Interviewer: How does a binder grip a helical surface where glycines and greasy side chains lie beside charged groups? That is the problem at this site on a bacterial transketolase N-terminal domain-containing protein.

The target sequence is: MLQISQEKELRKNPFGYDIEQLKEVALRIRRDILTMLPEAGSGHTGGPLSAADFGTALFFNEMVYDPKNPKWPDRDMWFFSFGHVTPVHYSLLAEAGFFPKRDLLKFRKLDGHLQGHPSCLDSPGIEVSSGSLGQGLSIAVGAALGSRIDKHPRRVYCLMSDGEQQEGSIWEAAMSAAHYKVDNLCGLIDFNNAQIDGKVENIMGIEPLYDKYKAFGWHAIDIDGHNYRQILDALAEAKTVKGKPTVILCRTYMGKGVSFMEDDYRWHGKPPKKEEAEKALIELGTTYQEWYQHLLNH

The starting minibinder, 79 residues long, is: MILTFKDMMELLEYAEKVMEDYPNARLYEVELYEGEDGYKYLVHIYQEEPDRFLVFRIRLGPDNVKLVEQEIKPKEELN

Structure prediction before any mutation:
């Protein structure tokens, strides 16, 4: 039963926002992240902020889903392989209406419910229940292949970090996706060139990433990950590709949107203190108290 | 033990074979979790009818990869 009996509903993104609307949502996403982290006292700041723009485009323009029916059989599936970006992931889900925004204030800090029971959010986007296995691309390939078994036009999206590209398991999955011609799979790589210990190029270089994916049999698209026109065009291009998986290299800045955090790898694994979050939220056009109250009331 | 693509393909090949008898079933959920026994579980669930789910589960252990079960369950038994 679930939602199968409602077959006459159009299979489309529930918002269909244009670029200006996407920018407004991304601003809220950044405010959400900067309010969540000091309340939790832990978590990552830089990566969630760098992923905010293409994440917003995915949820508010591209992907097919229904926030009121998270297990809708006709939905697209998404996997956040870089587990340290849960602040942006949870913010996207809350802003899309999967759960009240006030739940963001309970992230990690108060009783552990968010960490110990991701499935209690009743969201298909929280794919790893307990303990990260670090195999998001492999899981996404499996989901894409599983969608071919039922012959459904579902698309699968896998969001990854650039540092993750240092893992051998990524390339095993990449080779396999190409071999099986999984053209319903779209990878997005947040390439902000930062890891906890330094810039990616100085720790373990991954370039030329574009050419590596092409050599592995993927269709690769290289974009400015903060440019909405380029993001939307790349997502549209990915849907036209046959016989190959697609990867979109989203060139981004760690901490994007907050001047004292931008392109500073030291903000990768550091949550802001309340004072730092207040400065950041002021740059984003609000205050800590105002946005905290906004989240509580929604 | 880590999930290999060979483990994934074993599950998918089994699921594809069984699904030949259930052409209307749709992929409902994909799960990857670690049990209290220390084994990792990969689960693909297909919905065949509103209260009828085909569950394909493989256990990923240190010794070998094997198919743990294929079950038909009502929704209330999925978790």
């Amino acid at each position: 039963m679930l939602q199968i009996s409602q077959e006459k509903e159009l299979r489309k993104n529930p918002f269909g926002y244009d670029i200006e609307q996407l920018k407004e949502v991304a601003l809220r996403i950044r405010r959400d992240i900067l309010t969540m982290l000091p309340e939790a006292g832990s978590g990552h700041t830089g990566g969630p902020l760098s992923a905010a723009d293409f994440g917003t485009a995915l949820f508010f323009n591209e992907m097919v889903y229904d926030p009121k029916n998270p297990k809708w059989p006709d939905r697209d599936m998404w996997f956040f392989s870089f587990g340290h970006v849960t602040p942006v992931h949870y913010s996207l889900l809350a802003e899309a209406g999967f759960f009240p925004k006030r739940d963001l204030l309970k992230f990690r800090k108060l009783d552990g419910h968010l960490q110990g029971h991701p499935s209690c959010l009743d969201s298909p986007g929280i794919e790893v229940s307990s303990g990260s296995l670090g195999q998001g691309l492999s899981i996404a390939v499996g989901a894409a292949l599983g969608s071919r078994i039922d012959k459904h036009p579902r698309r699968v999206y896998c969001l990854m970090s650039d540092g993750e590209q240092q893992e051998g398991s990524i390339w095993e999955a990449a080779m396999s996706a190409a071999h099986y011609k999984v053209d319903n799979l779209c990878g997005l790589i947040d390439f902000n060139n930062a890891q906890i210990d330094g810039k990616v190029e100085n720790i373990m270089g991954i370039e030329p990433l574009y050419d590596k994916y092409k050599a592995f049999g993927w269709h690769a698209i290289d974009i400015d990950g903060h440019n909405y026109r380029q993001i939307l065009d790349a997502l549209a291009e990915a849907k036209t590709v046959k016989g190959k998986p697609t990867v979109i290299l989203c060139r981004t800045y760690m901490g994007k949107g907050v001047s004292f955090m931008e392109d500073d790898y030291r903000w990768h694994g550091k949550p802001p203190k309340k004072e730092e979050a207040e400065k950041a939220l002021i740059e984003l056009g609000t205050t800590y108290q105002e946005w905290y109250q906004h989240l509580l009331n929604h | 033990m880590i999930l290999t693509f060979k483990d994934m393909m074993e599950l998918l090949e089994y699921a594809e074979k069984v699904m030949e008898d259930y052409p209307n079933a749709r992929l409902y959920e994909v799960e990857l979790y670690e049990g209290e026994d220390g084994y990792k579980y990969l689960v693909h669930i297909y919905q065949e009818e509103p209260d009828r789910f085909l569950v394909f589960r493989i256990r990923l252990g240190p010794d070998n990869v094997k198919l743990v079960e294929q079950e038909i369950k009502p929704k209330e038994e999925l978790n």

Designer: It has to fit the shape while satisfying the polar groups it covers. Every structure and binding effect here is computed rather than measured. Each step is compared with the baseline, the best design so far.

Interviewer: The binder's loop residue Ala25 only grazes target Asp150. Is Ala25 to Gly predicted to bind better, worse or the same?

Designer: Far better, and it enters the baseline. Glycine also only grazes Asp150, but the binder shifts: its Met8, Ala15 and Leu27 gain target Tyr180, Ile149 and Arg154 respectively, while its Phe5 and Met8 lose other contacts. Glycine's backbone freedom may permit this seating.

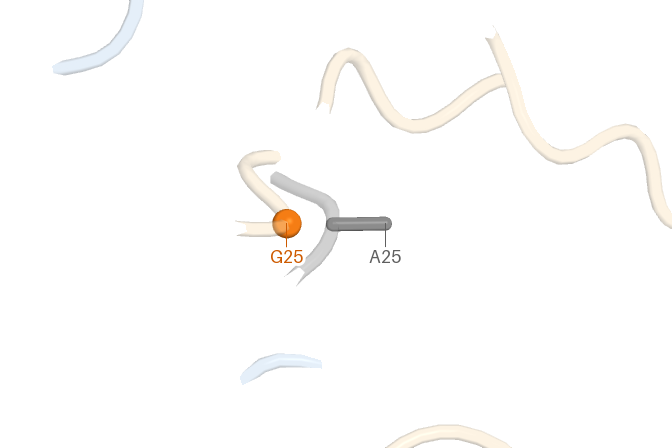
Ala25 to Gly, with the old side chain gray and the new orange; target residues, blue in other close-ups, are too distant to draw. Here and below, any dashes link polar atoms that lie close in one sampled model; a bond that most other predictions lack is treated as absent in the text.

Interviewer: Ile45, in the binder's third strand, has no stable target contact. Does predicted binding survive Ile45 to Val intact?

Designer: No, it weakens, so isoleucine stays. Valine has no stable contact either, and binder Leu32 gains target Gln135. The contacts don't explain the decline.

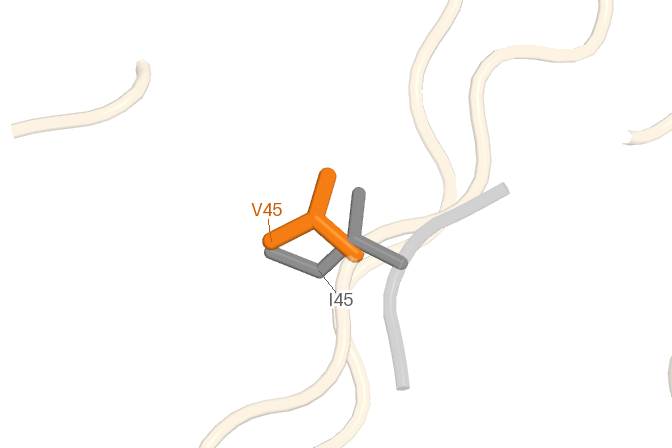
Ile45 to Val, with no target residue near enough to draw.

Interviewer: Leu27, in the binder's second strand, nestles against target Met77, Ala143, Gly146 and Arg154, with a backbone hydrogen bond to Asp150. What would you anticipate from Leu27 to Phe?

Designer: A large predicted decline. The ring keeps those partners and adds target Ser147, but the binder moves, and its first helix loses contacts with target Tyr180 and Ile149. Extra bulk here probably unseats that helix.

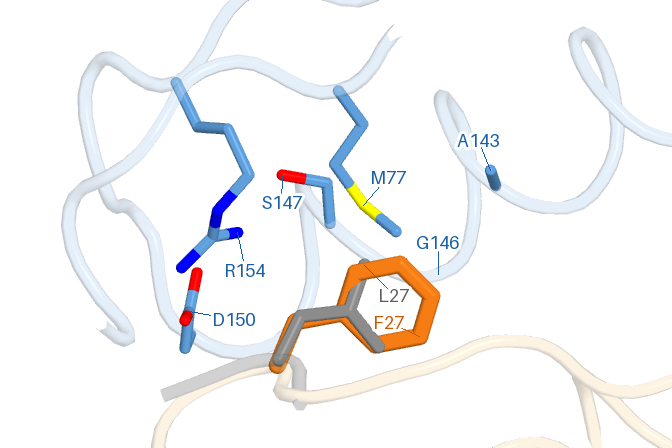
Leu27 to Phe, among target Met77, Ala143, Gly146, Ser147, Asp150 and Arg154.

Interviewer: On the same strand, Leu32 rests against target Ser138 and Ile139. How does Leu32 to Met compare with the baseline?

Designer: Its modelled binding is worse. Methionine finds no lasting contact, perhaps because a flexible, unbranched chain settles here less readily than leucine.

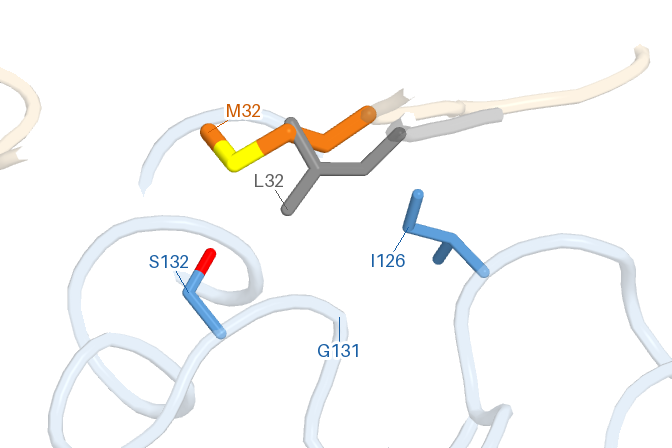
Leu32 to Met near target Ile126, Gly131 and Ser132, with the old binder overlaid on the new pose.

Interviewer: Leu42, in the binder's third strand, covers target Gly142. Is binding expected to withstand Leu42 to Gln?

Designer: No, it weakens greatly. Glutamine loses the contact, and although binder His44 now leans on Gly142, contacts with target Tyr180, Ile149 and Ser138 drop away. The bare surface at a glycine likely suits leucine better than a polar amide.

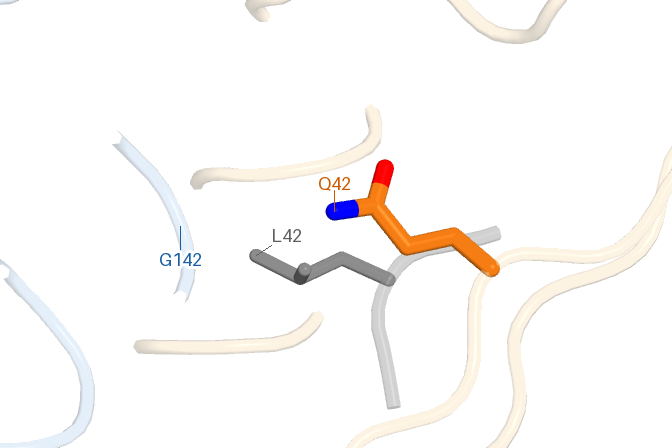
Leu42 to Gln, beside target Gly142.

Interviewer: Back at binder Leu32, against target Ser138 and Ile139, what would you expect from Leu32 to Phe?

Designer: A decline in predicted binding. The ring meets target Val128 and Ile139 in a shifted pose. The binder's first strand gains backbone hydrogen bonds to target Gln135 and Glu172, but its first helix loses contacts with target Tyr180 and Ile149, apparently a poor trade.

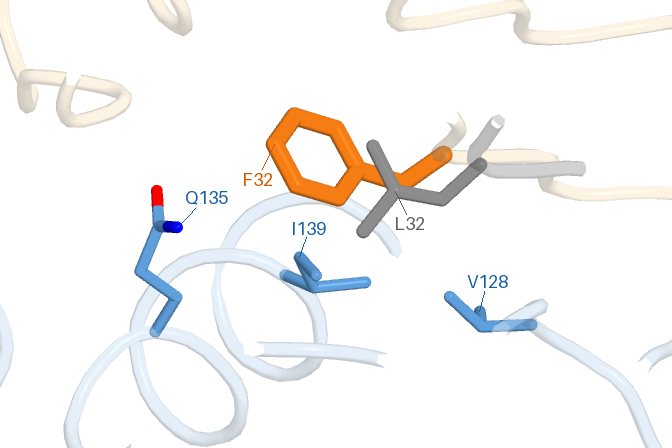
Leu32 to Phe near target Val128, Gln135 and Ile139, with the old binder overlaid on the new pose.

Interviewer: Arg26, in the binder's second strand, touches target Pro73 and His152 and forms a salt bridge with Asp74. Is Arg26 to His better, worse or the same?

Designer: Far worse, by prediction. Histidine touches target Pro73 and Asp150, the salt bridge disappears, and the binder shifts. This shorter, mostly neutral side chain probably cannot replace arginine's reach and charge.

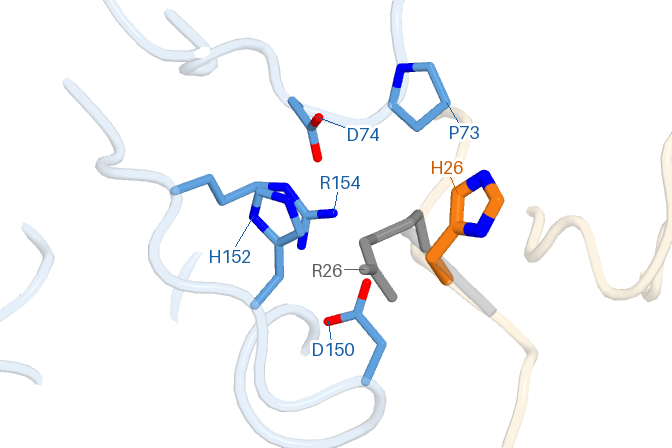
Arg26 to His, with target Pro73, Asp74, Asp150, His152 and Arg154.

Interviewer: Nearby, binder Tyr28 lies against target Lys71 and makes a backbone hydrogen bond to Arg75. Does binding hold up with Tyr28 to Asp?

Designer: No, it is predicted to weaken sharply, and no reliable pose emerges. Aspartate might seem a natural partner for those basic residues, but the ring's broad surface may matter more.

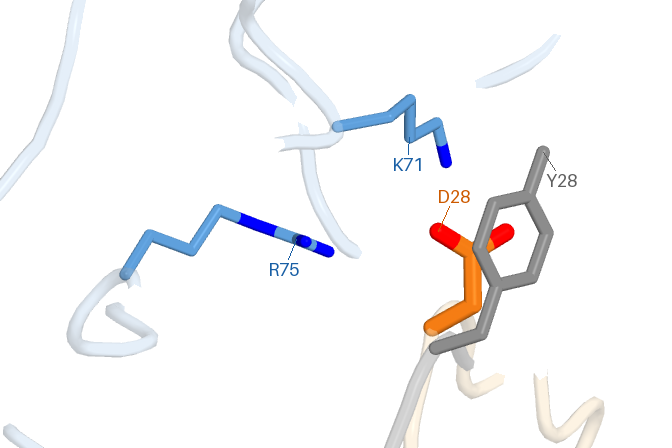
Tyr28 to Asp, with target Lys71 and Arg75.

Interviewer: With binder Arg26 touching target Pro73 and His152 and paired with Asp74, what outcome would you anticipate for Arg26 to Glu?

Designer: A steep decline in computed binding. The binder cannot be placed with confidence, so its contacts are unknown. Repulsion from Asp74 is a plausible cause.

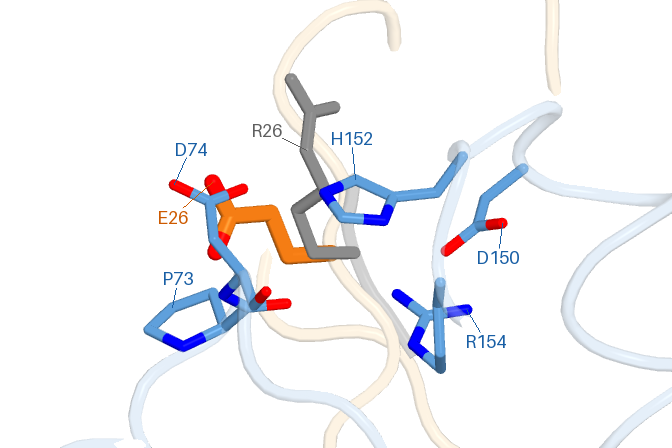
Arg26 to Glu, overlaid on the earlier pose near target Pro73, Asp74, Asp150, His152 and Arg154.

Interviewer: Tyr46, in the binder's third strand, spans target Gly146, Ile149 and Asp150 and hydrogen-bonds to Gly146's backbone. Where does Tyr46 to Glu stand against the baseline?

Designer: It is predicted to be far worse, with no trustworthy pose. Glutamate removes the aromatic surface and would put negative charge near Asp150; either could hurt.

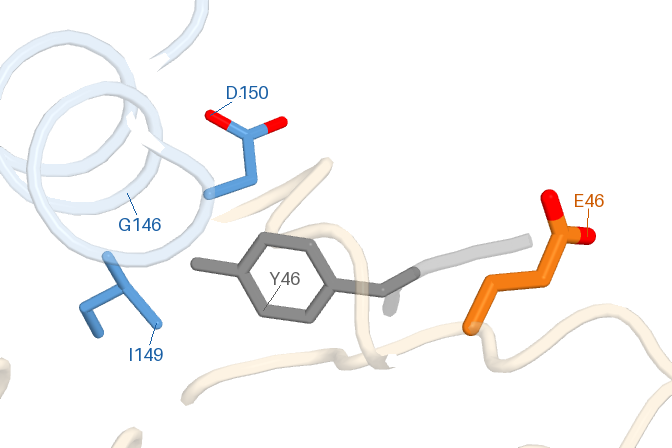
Tyr46 to Glu, overlaid on the earlier pose near target Gly146, Ile149 and Asp150.

Interviewer: Binder Leu32 still contacts target Ser138 and Ile139. Does modelled binding come through Leu32 to Thr intact?

Designer: No, it weakens greatly. Threonine merely brushes Ile139. Taken with methionine and phenylalanine, this suggests the spot favors leucine's particular shape as well as its hydrophobicity.

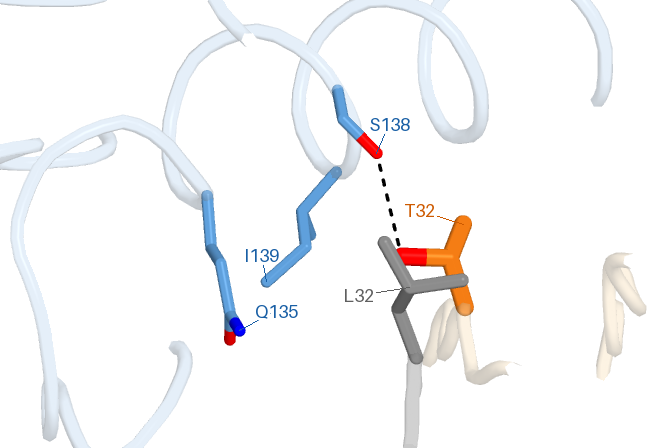
Leu32 to Thr, with target Gln135, Ser138 and Ile139.

Interviewer: Leu12, in the binder's first helix, sits against target Leu145, Arg148 and Ile149. What would Leu12 to Ala do?

Designer: Predicted binding falls a long way, and the binder's placement becomes uncertain. A lone methyl group is probably too short to cover that largely nonpolar patch.

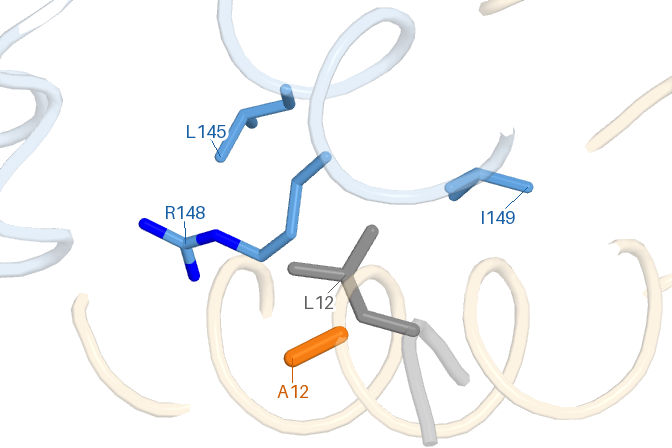
Leu12 to Ala, overlaid on the earlier pose near target Leu145, Arg148 and Ile149.

Interviewer: Met9, on the same binder helix, contacts target Tyr180. Is Met9 to Glu better, worse or the same?

Designer: Better in the prediction, so Glu9 joins Gly25 in the baseline. It trades the Tyr180 contact for a salt bridge with target Arg148, and binder Glu16 gains one too. Two carboxylates sharing that arginine likely steady the helix.

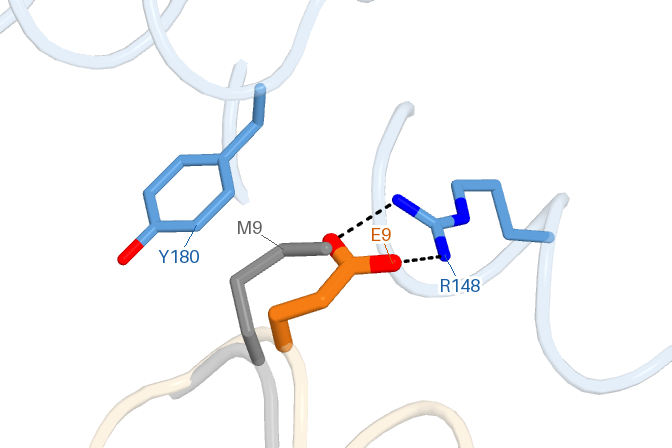
Met9 to Glu, with target Arg148 and Tyr180.

Interviewer: Binder Tyr46 retains its hydrogen bond to target Gly146 and its contacts there and at Ile149 and Asp150. Does binding survive Tyr46 to His intact?

Designer: No, the predicted loss is large. Histidine touches Gly146 and Ile149 and hydrogen-bonds to Asp150, but the bond to Gly146's backbone goes, as does binder Glu16's bridge to target Arg148. New hydrogen bonds elsewhere apparently cannot make up for tyrosine's size and reach.

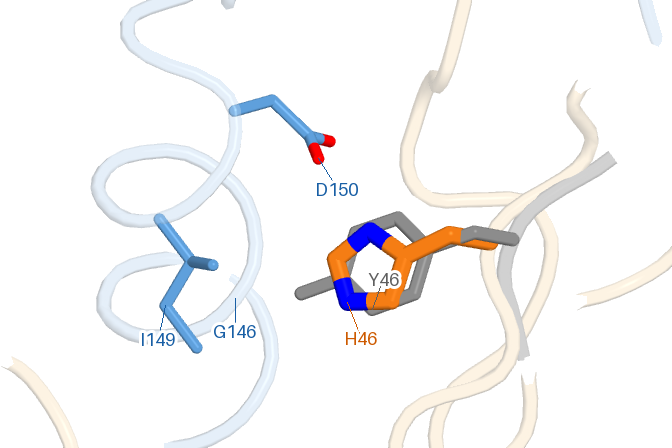
Tyr46 to His, with target Gly146, Ile149 and Asp150.

Interviewer: His44, in the binder's third strand, hydrogen-bonds to the backbone of target Gly142 and touches Gly146. What would you anticipate from His44 to Trp?

Designer: A predicted improvement, and Trp44 is carried forward. It keeps both interactions and adds target Leu145 and Ile149, though binder Met19 loses target Asp150. The indole likely helps by covering more nonpolar surface while still donating a hydrogen bond.

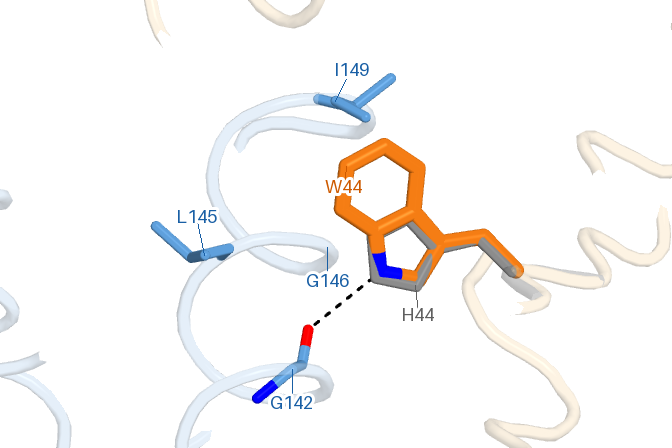
His44 to Trp, with target Gly142, Leu145, Gly146 and Ile149.

Interviewer: In this baseline, binder Arg26 touches target Pro73 and His152 without a salt bridge. Is Arg26 to Glu better, worse or the same here?

Designer: Far worse in computed binding. Glutamate keeps both contacts and hydrogen-bonds to His152, but sits close to negatively charged target Asp74. Charge seems to matter even when there is no bridge to lose.

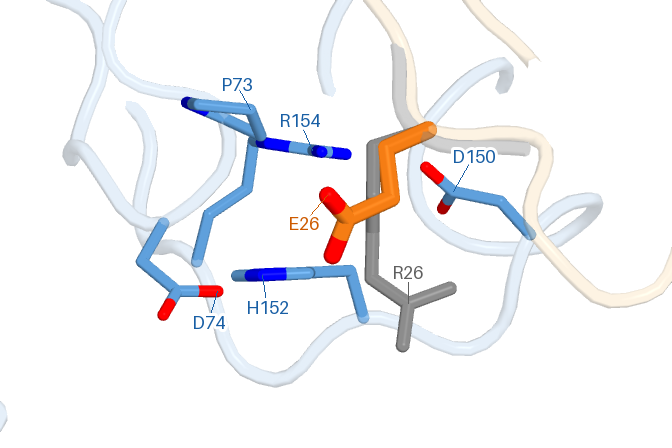
Arg26 to Glu, with target Pro73, Asp74, Asp150, His152 and Arg154.

Interviewer: Glu16, in the binder's first helix, pairs with target Arg148 and touches Ile149. Is predicted binding preserved with Glu16 to Tyr?

Designer: No, it weakens, so glutamate stays. Tyrosine still touches Ile149, but Arg148 loses both salt bridges and its contact with binder Leu12. The two glutamates may work together to position that arginine.

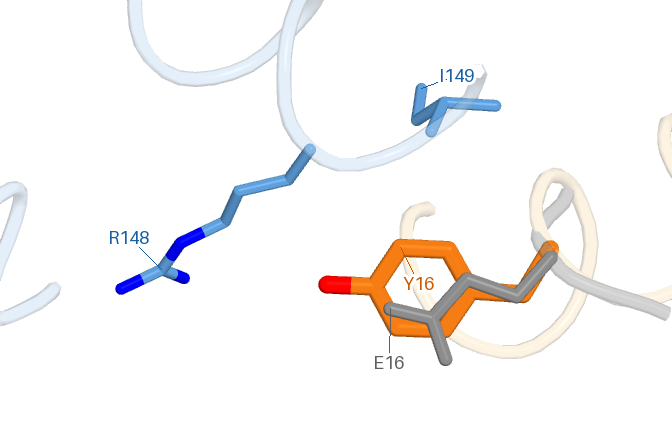
Glu16 to Tyr, with target Arg148 and Ile149.

Interviewer: Which design comes out best overall?

Designer: The one combining Ala25 to Gly, Met9 to Glu and His44 to Trp. It is predicted to bind far better than the start, with a confidently modelled interface.

Its sequence is: MILTFKDMEELLEYAEKVMEDYPNGRLYEVELYEGEDGYKYLVWIYQEEPDRFLVFRIRLGPDNVKLVEQEIKPKEELN

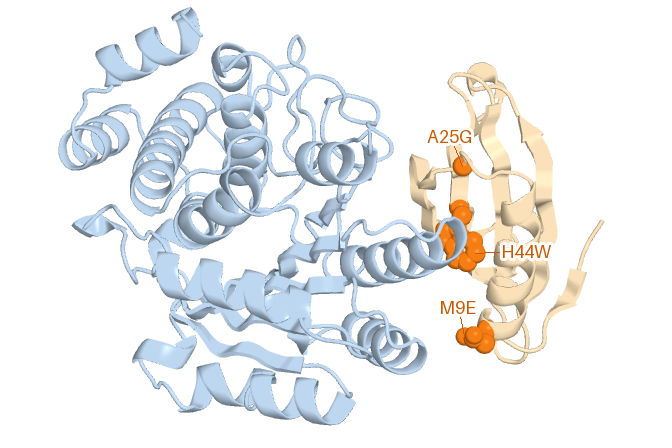
The whole final complex, with the target pale blue, the binder pale orange, and the substitutions at Glu9, Gly25 and Trp44 as orange spheres.

Interviewer: So what does this target want from a binder?

Designer: The predictions favor close-fitting nonpolar cover along the target helix from Ser138 to Ile149, supplied by binder leucines at 12, 27, 32 and 42. Binder Trp44 and Tyr46 add large rings that also hydrogen-bond to the backbone at target Gly142 and Gly146.

Around that core, they favor binder glutamates at 9 and 16 for target Arg148, arginine at 26 near target Asp74, and tyrosine at 28 against target Lys71. Glycine at binder position 25 and isoleucine at 45 are preferred despite little direct contact.

They disfavor shrinking the core side chains or making them more polar, putting phenylalanine at binder position 27 or 32 or methionine at 32, and placing acids at 26, 28 or 46. Added bulk looks useful where it extends the existing fit, and costly where it draws the binder's first helix off target Ile149 and Tyr180.